A tryptophan on a short helix, with a phenylalanine in the loop just beyond it, gives this binding site an aromatic landmark. The target is a CBS domain-containing protein from Actinomycetota, possibly one domain of a longer chain, and the binder is a three-helix miniprotein of 68 residues.

Target: MFVQDIMVSDLVTIGPSASIADAAAVMLQKGTTSLFVTHSDKLLGIITDSDILYSVVAQGFAPTEHQIWEFMDFNPPIANPGMDILALISLMDRYRLTKLPVIEEGKLIGTVTLADIAAKLDLM

Starting binder: GLSPKEELRLALREAERRTEAARRGNKSPDQKEREARAERPNAEVGAAVEERGLTDDETTEYIIRLIQ

All structures and binding changes here come from computer predictions, with nothing measured. Each step makes substitutions in the binder and is compared with the best design so far.

We begin with P4Q, E16L and E39K. The binder's Pro4 and Glu39 have no lasting contacts, while its Glu16 grazes target Leu114 and Ala118. Is this variant a predicted upgrade or downgrade?

Result: Neither; a sideways move. Leu16 settles against target Leu114 and Lys39 pairs with target Asp51, but the binder's Arg9 and Arg23 lose their salt bridges. Gains and losses may cancel, and the starting design stays.

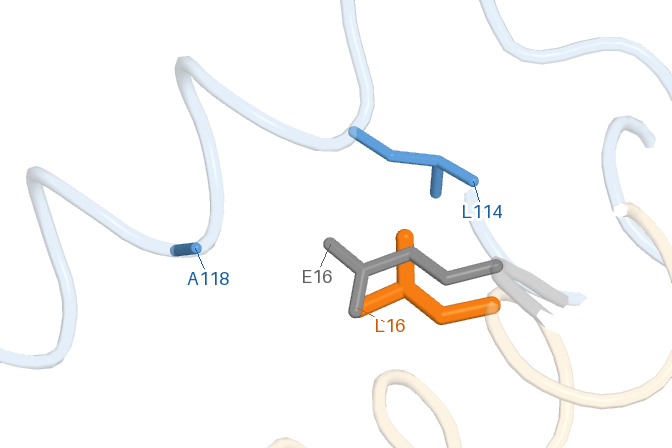
E16L beside target Leu114 and Ala118, with the old side chain gray, the new one orange and target residues blue. Here and below, any dashes link polar atoms that lie close in one sampled model; some don't hold up in repeat predictions, and the text doesn't count them.

Next come R9A, R18N and N42G. The binder's Arg9 and Arg18 form salt bridges with target Asp122 and Asp93, respectively, and its Asn42 hydrogen-bonds to the target backbone at Trp69, Glu70 and Met72. Should these go into affinity maturation?

Result: Optional; predicted binding seems unaffected, and they are left out. Asn18 still hydrogen-bonds to target Asp93, while Ala9 and Gly42 hardly reach the target. The lost polar contacts apparently contribute little, perhaps because water competes for them.

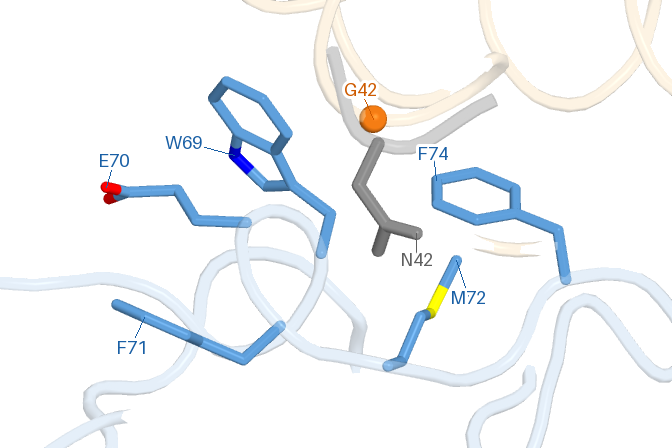
N42G near target Trp69, Glu70, Met72 and Phe74.

Now R9A and N42G are joined by T19I, where the binder's threonine rests on target Arg96 and Thr98. Is predicted binding better, or not?

Result: Not better; essentially unchanged. Ile19 keeps the same partners, suggesting that either branched side chain fits. Nothing is carried forward.

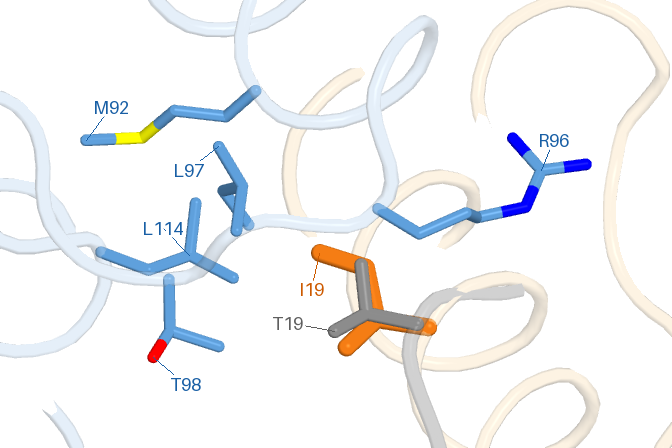
T19I among target Arg96, Thr98 and Leu114.

Another step pairs N42G with R18D, reversing the charge of a binder arginine that lies against both Asp93 and Arg96 of the target. Would this likely compromise the hold?

Result: Unlikely; the modelled hold stays about the same, and the starting design remains. Asp18 bridges to target Arg96 but sits near the like charge of Asp93. With one neighbor of each sign, either charge probably meets both attraction and repulsion.

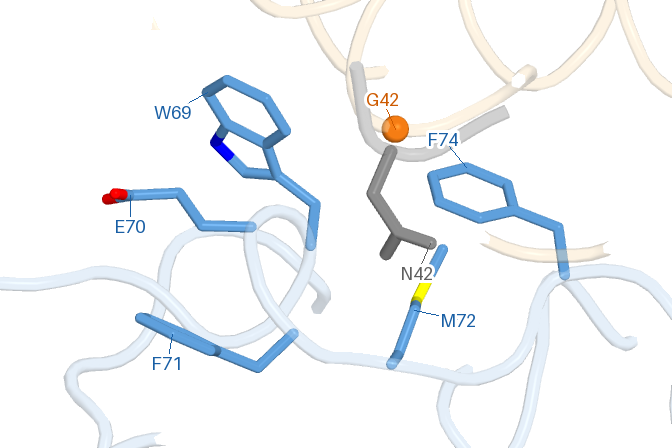
N42G alongside the target stretch from Trp69 to Phe74.

Consider R9I with L12G. Besides its salt bridge, the binder's Arg9 touches target Leu121, and its Leu12 nestles against target Leu114, Ile117 and Ala118. Would these be a predicted gain or loss?

Result: A loss, so both are dropped. Ile9 keeps contact with target Leu121, but Gly12 only brushes target Ile89. Since Arg9 seemed dispensable earlier, the likelier cause is that glycine uncovers a hydrophobic patch and weakens the helix.

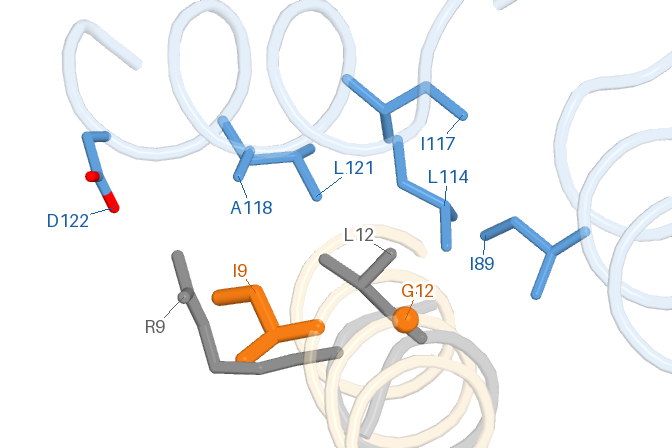
L12G and R9I facing target Leu114, Ile117, Ala118, Leu121 and Asp122.

Take N42F, V45I and I67E. The binder's Asn42 leans on target Glu70 and Phe74, its Val45 on Trp69 and Phe74, and its Ile67 on Lys42 and Leu44. Would the binder be expected to hold on more firmly?

Result: No, far less firmly, and the set is discarded. Phe42 spreads along target Trp69 to Phe74, Ile45 keeps its partners, and Glu67 lies against target Leu44 and Phe74. Crowding, or a charge on a greasy surface, could be responsible.

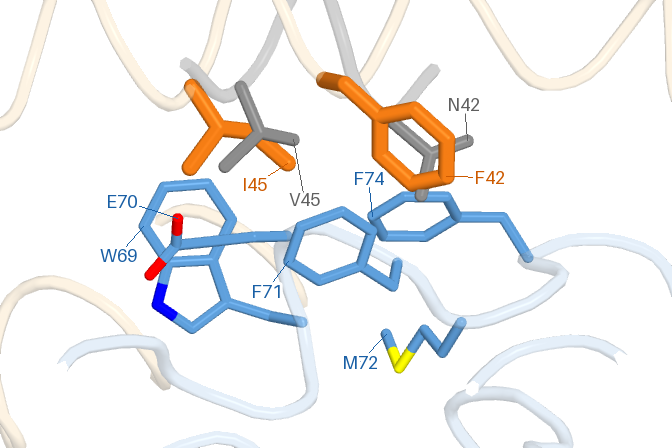
N42F and V45I around target Trp69 and Phe74.

R9K and L12K put lysines in place of the binder arginine by target Asp122 and the binder leucine on target Leu114, Ile117 and Ala118. Is this a predicted upgrade or downgrade?

Result: A downgrade, and it is not kept. The binder shifts, Lys9 loses its contacts, and Lys12 turns to target Leu121 and Asp122. Its new salt bridge apparently cannot replace leucine's hydrophobic packing.

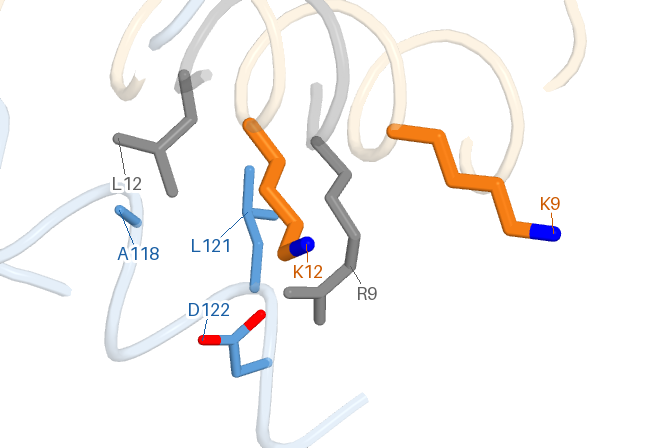
L12K and R9K near target Ala118, Leu121 and Asp122, with the old binder laid onto the new pose.

Now try K5V, R23M and Q68D. The binder's Lys5 hydrogen-bonds to the target backbone at Leu121 and Met124, its Arg23 pairs with target Asp49, and its Gln68 grazes target Lys42. Do these belong in affinity maturation?

Result: No; they are predicted to undermine binding. Asp68 gains a salt bridge with target Lys42, but Val5 scarcely reaches target Met124 and Met23 makes no lasting contact. Losing attachments at both ends of the first helix may outweigh the gain.

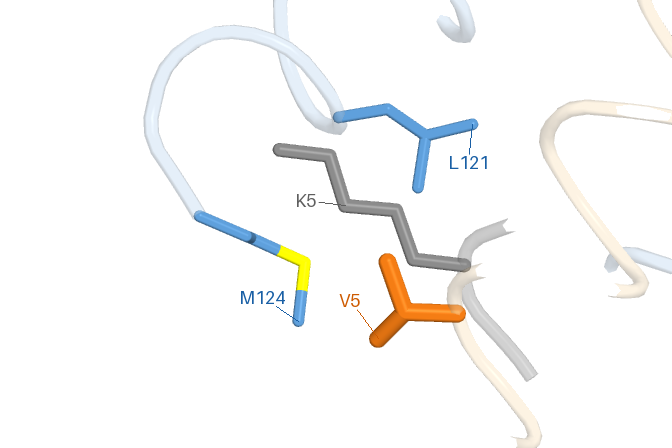
K5V beside target Leu121 and Met124.

E14Q and P41D change a binder glutamate that skims target Asp93 and a binder proline resting on target Phe74. Is predicted binding better, or not?

Result: Better, yes, and this becomes the best design so far. Both new residues keep the old partners, while the binder's Ala15 picks up target Leu114 and its Leu66 reaches target Phe74. Removing a negative charge near Asp93 may help, as may removing a proline from the second helix; the step cannot separate them.

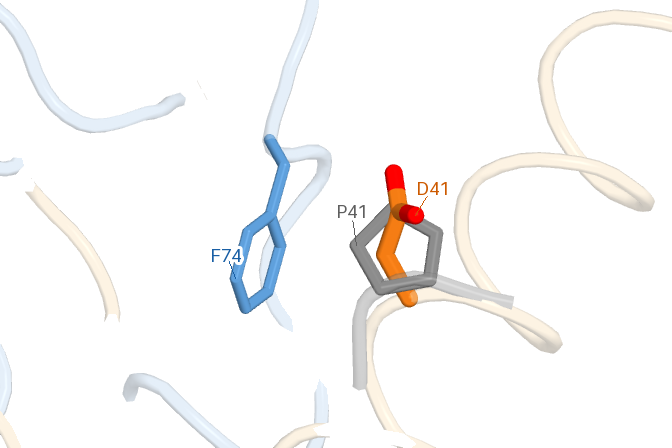
P41D next to target Phe74.

On this new background come R18N, A22S and A36P. The binder's Arg18 pairs with target Asp93, its Ala22 touches target Arg96, and its Ala36 has no lasting contact. Would these likely compromise the hold?

Result: Yes, the prediction is a weaker hold, so they are dropped. Asn18 hydrogen-bonds to target Asp93, and Ser22 still meets target Arg96. R18N was tolerated before, which points toward the other two, perhaps proline disturbing the second helix.

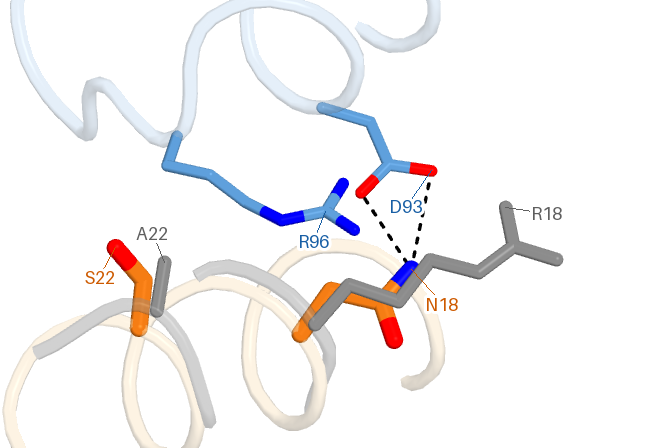
R18N and A22S facing target Asp93 and Arg96.

Next are S28L and V45L. The binder's Ser28, in a loop, hydrogen-bonds to the backbone of target Arg94, and its Val45 sits on target Trp69 and Phe74. Would these be a predicted gain or loss?

Result: A large loss, and neither is kept. Leu28 touches target Arg96 but cannot make serine's hydrogen bond, while Leu45 keeps both aromatic partners. The missing bond or a tight fit at position 45 could explain it.

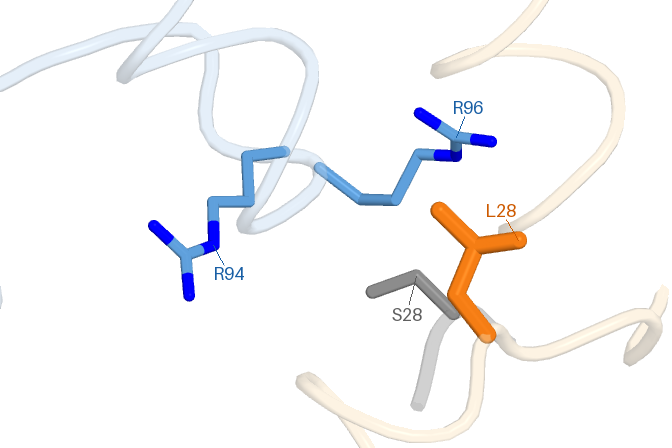
S28L near target Arg94 and Arg96.

A15S and Q31N alter a binder alanine against target Asp93 and Leu114 and a binder glutamine against target Arg96. Would the binder be expected to hold on more firmly?

Result: No, much less firmly, so both are set aside. Ser15 keeps its neighbors, and the shorter Asn31 merely brushes target Tyr95. Lost reach or a poorly accommodated hydroxyl may matter, though the contacts hardly explain so large a drop.

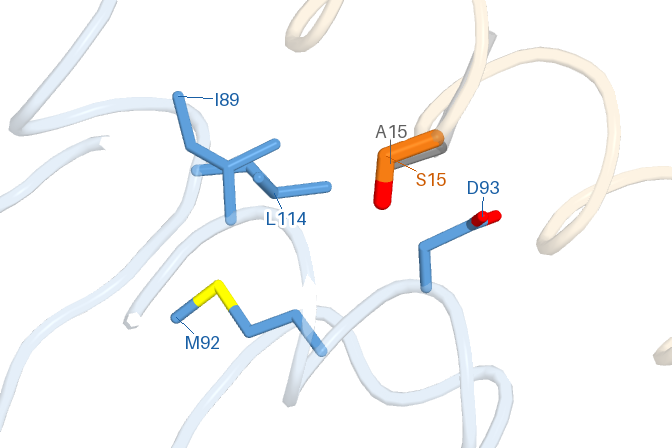
A15S among target Ile89, Met92, Asp93 and Leu114.

Consider L8K, R23M and V45P. The binder's Leu8 lies on target Ile85, Leu86 and Leu121, its Arg23 bonds with Asp49 and Ser50, and its Val45 meets Trp69 and Phe74. Is this a predicted upgrade or downgrade?

Result: A steep downgrade, also discarded. No reliable binding arrangement emerges, so new contacts cannot be read. A charge on a hydrophobic patch and a proline within a helix are both plausible causes.

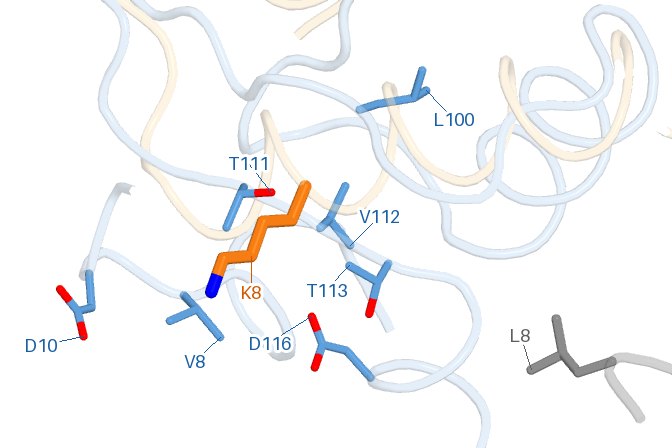
L8K with target Val8, Asp10, Leu100 and Asp116, the variant laid onto the earlier design's pose.

Now take P4Q, R34W and A38S. The binder's Pro4 has no lasting contact, its Arg34 pairs with target Asp73 and touches Pro77, Tyr95 and Leu97, and its Ala38 also meets Asp73. Should these go into affinity maturation?

Result: Yes; they are predicted to boost binding, and all three join the best design so far. Trp34 keeps arginine's neighbors, adds target Ile46 and Pro76, and hydrogen-bonds to the target backbone at Phe74 and Asn75. Ser38 also bonds to the Phe74 backbone, while Gln4 stays clear. A broad ring in a mostly hydrophobic pocket, with polar support, probably suits this spot, though no substitution is isolated.

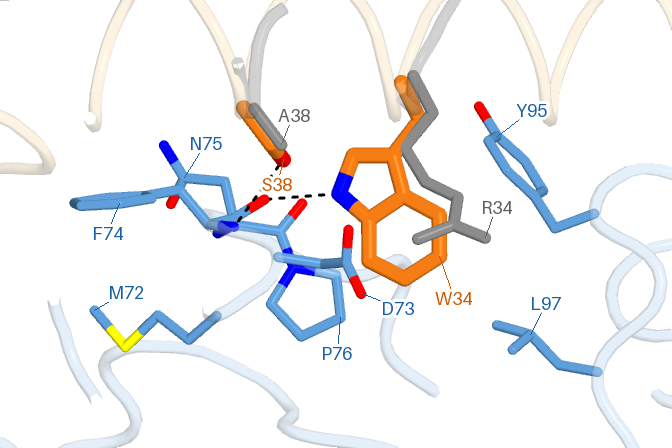
R34W and A38S along target Asp73, Phe74, Asn75, Pro76, Tyr95 and Leu97.

L12Y, A15L and Q31F enlarge three binder residues: Leu12 on target Leu114, Ile117 and Ala118, Ala15 on Asp93, and Gln31 on Tyr95 and Arg96. Is predicted binding better, or not?

Result: It is worse, and none is retained. Leu15 reaches more of the target, including Ile89 and Met92, but Tyr12 loses target Ile117 and Phe31 loses target Arg96. The binder's Arg9 and Arg23 also lose salt bridges, suggesting that the added bulk unseats the first helix.

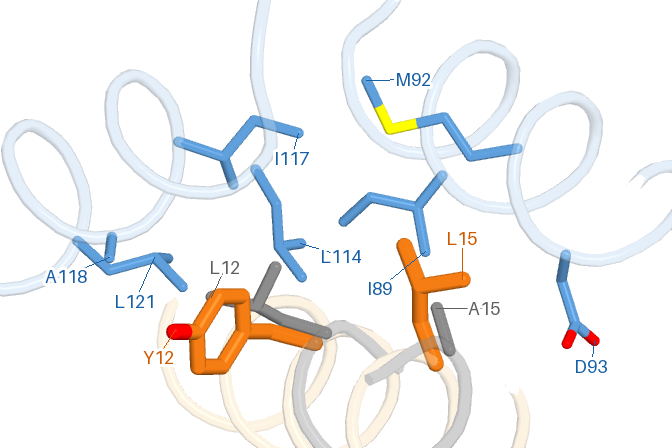
L12Y and A15L facing target Ile89, Met92, Asp93, Leu114 and Ile117.

A22E replaces the binder alanine touching target Arg96, and D41P restores proline beside target Phe74. Would these likely compromise the hold?

Result: Yes, severely in the prediction, so both are dropped. Glu22 touches target Arg96 without forming a salt bridge, and although Pro41 still meets target Phe74, the binder's Val45 no longer does. This fits a preference for aspartate over proline at 41, but Glu22 may share the blame.

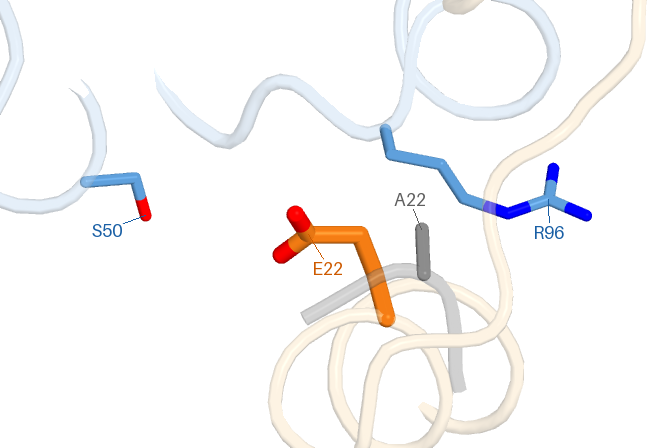
A22E near target Ser50 and Arg96.

The best design overall carries P4Q, E14Q, R34W, A38S and P41D. It is predicted to bind far better than the start, with a confidently modelled interface.

Final binder: GLSQKEELRLALRQAERRTEAARRGNKSPDQKEWEARSERDNAEVGAAVEERGLTDDETTEYIIRLIQ

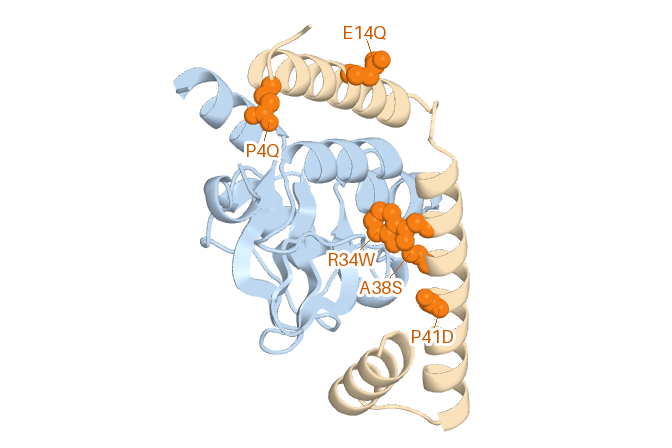
The whole final complex, with the target pale blue, the binder pale orange and side chains that differ from the start as orange spheres.

Because substitutions came in groups, the lessons for single positions are inferences. The predictions favor leucines at binder positions 8 and 12 over the target's hydrophobic helical face, with Lys5 attached to the target's tail. They favor Trp34 in the pocket by target Pro76, Tyr95 and Leu97, supported by Ser38. On target Trp69 and Phe74, they favor a compact Val45, with Asp41 nearby and hydrophobic Ile63 and Ile67 extending the contact to target Leu44. Around target Asp93 to Arg96, they favor keeping alanines at binder positions 15 and 22, along with Ser28 and Gln31.

Binder positions 9, 18 and 19 look forgiving, and 42 tolerates glycine. The predictions discourage charges on the hydrophobic patches, prolines within the second helix, and extra bulk where a side chain already fits.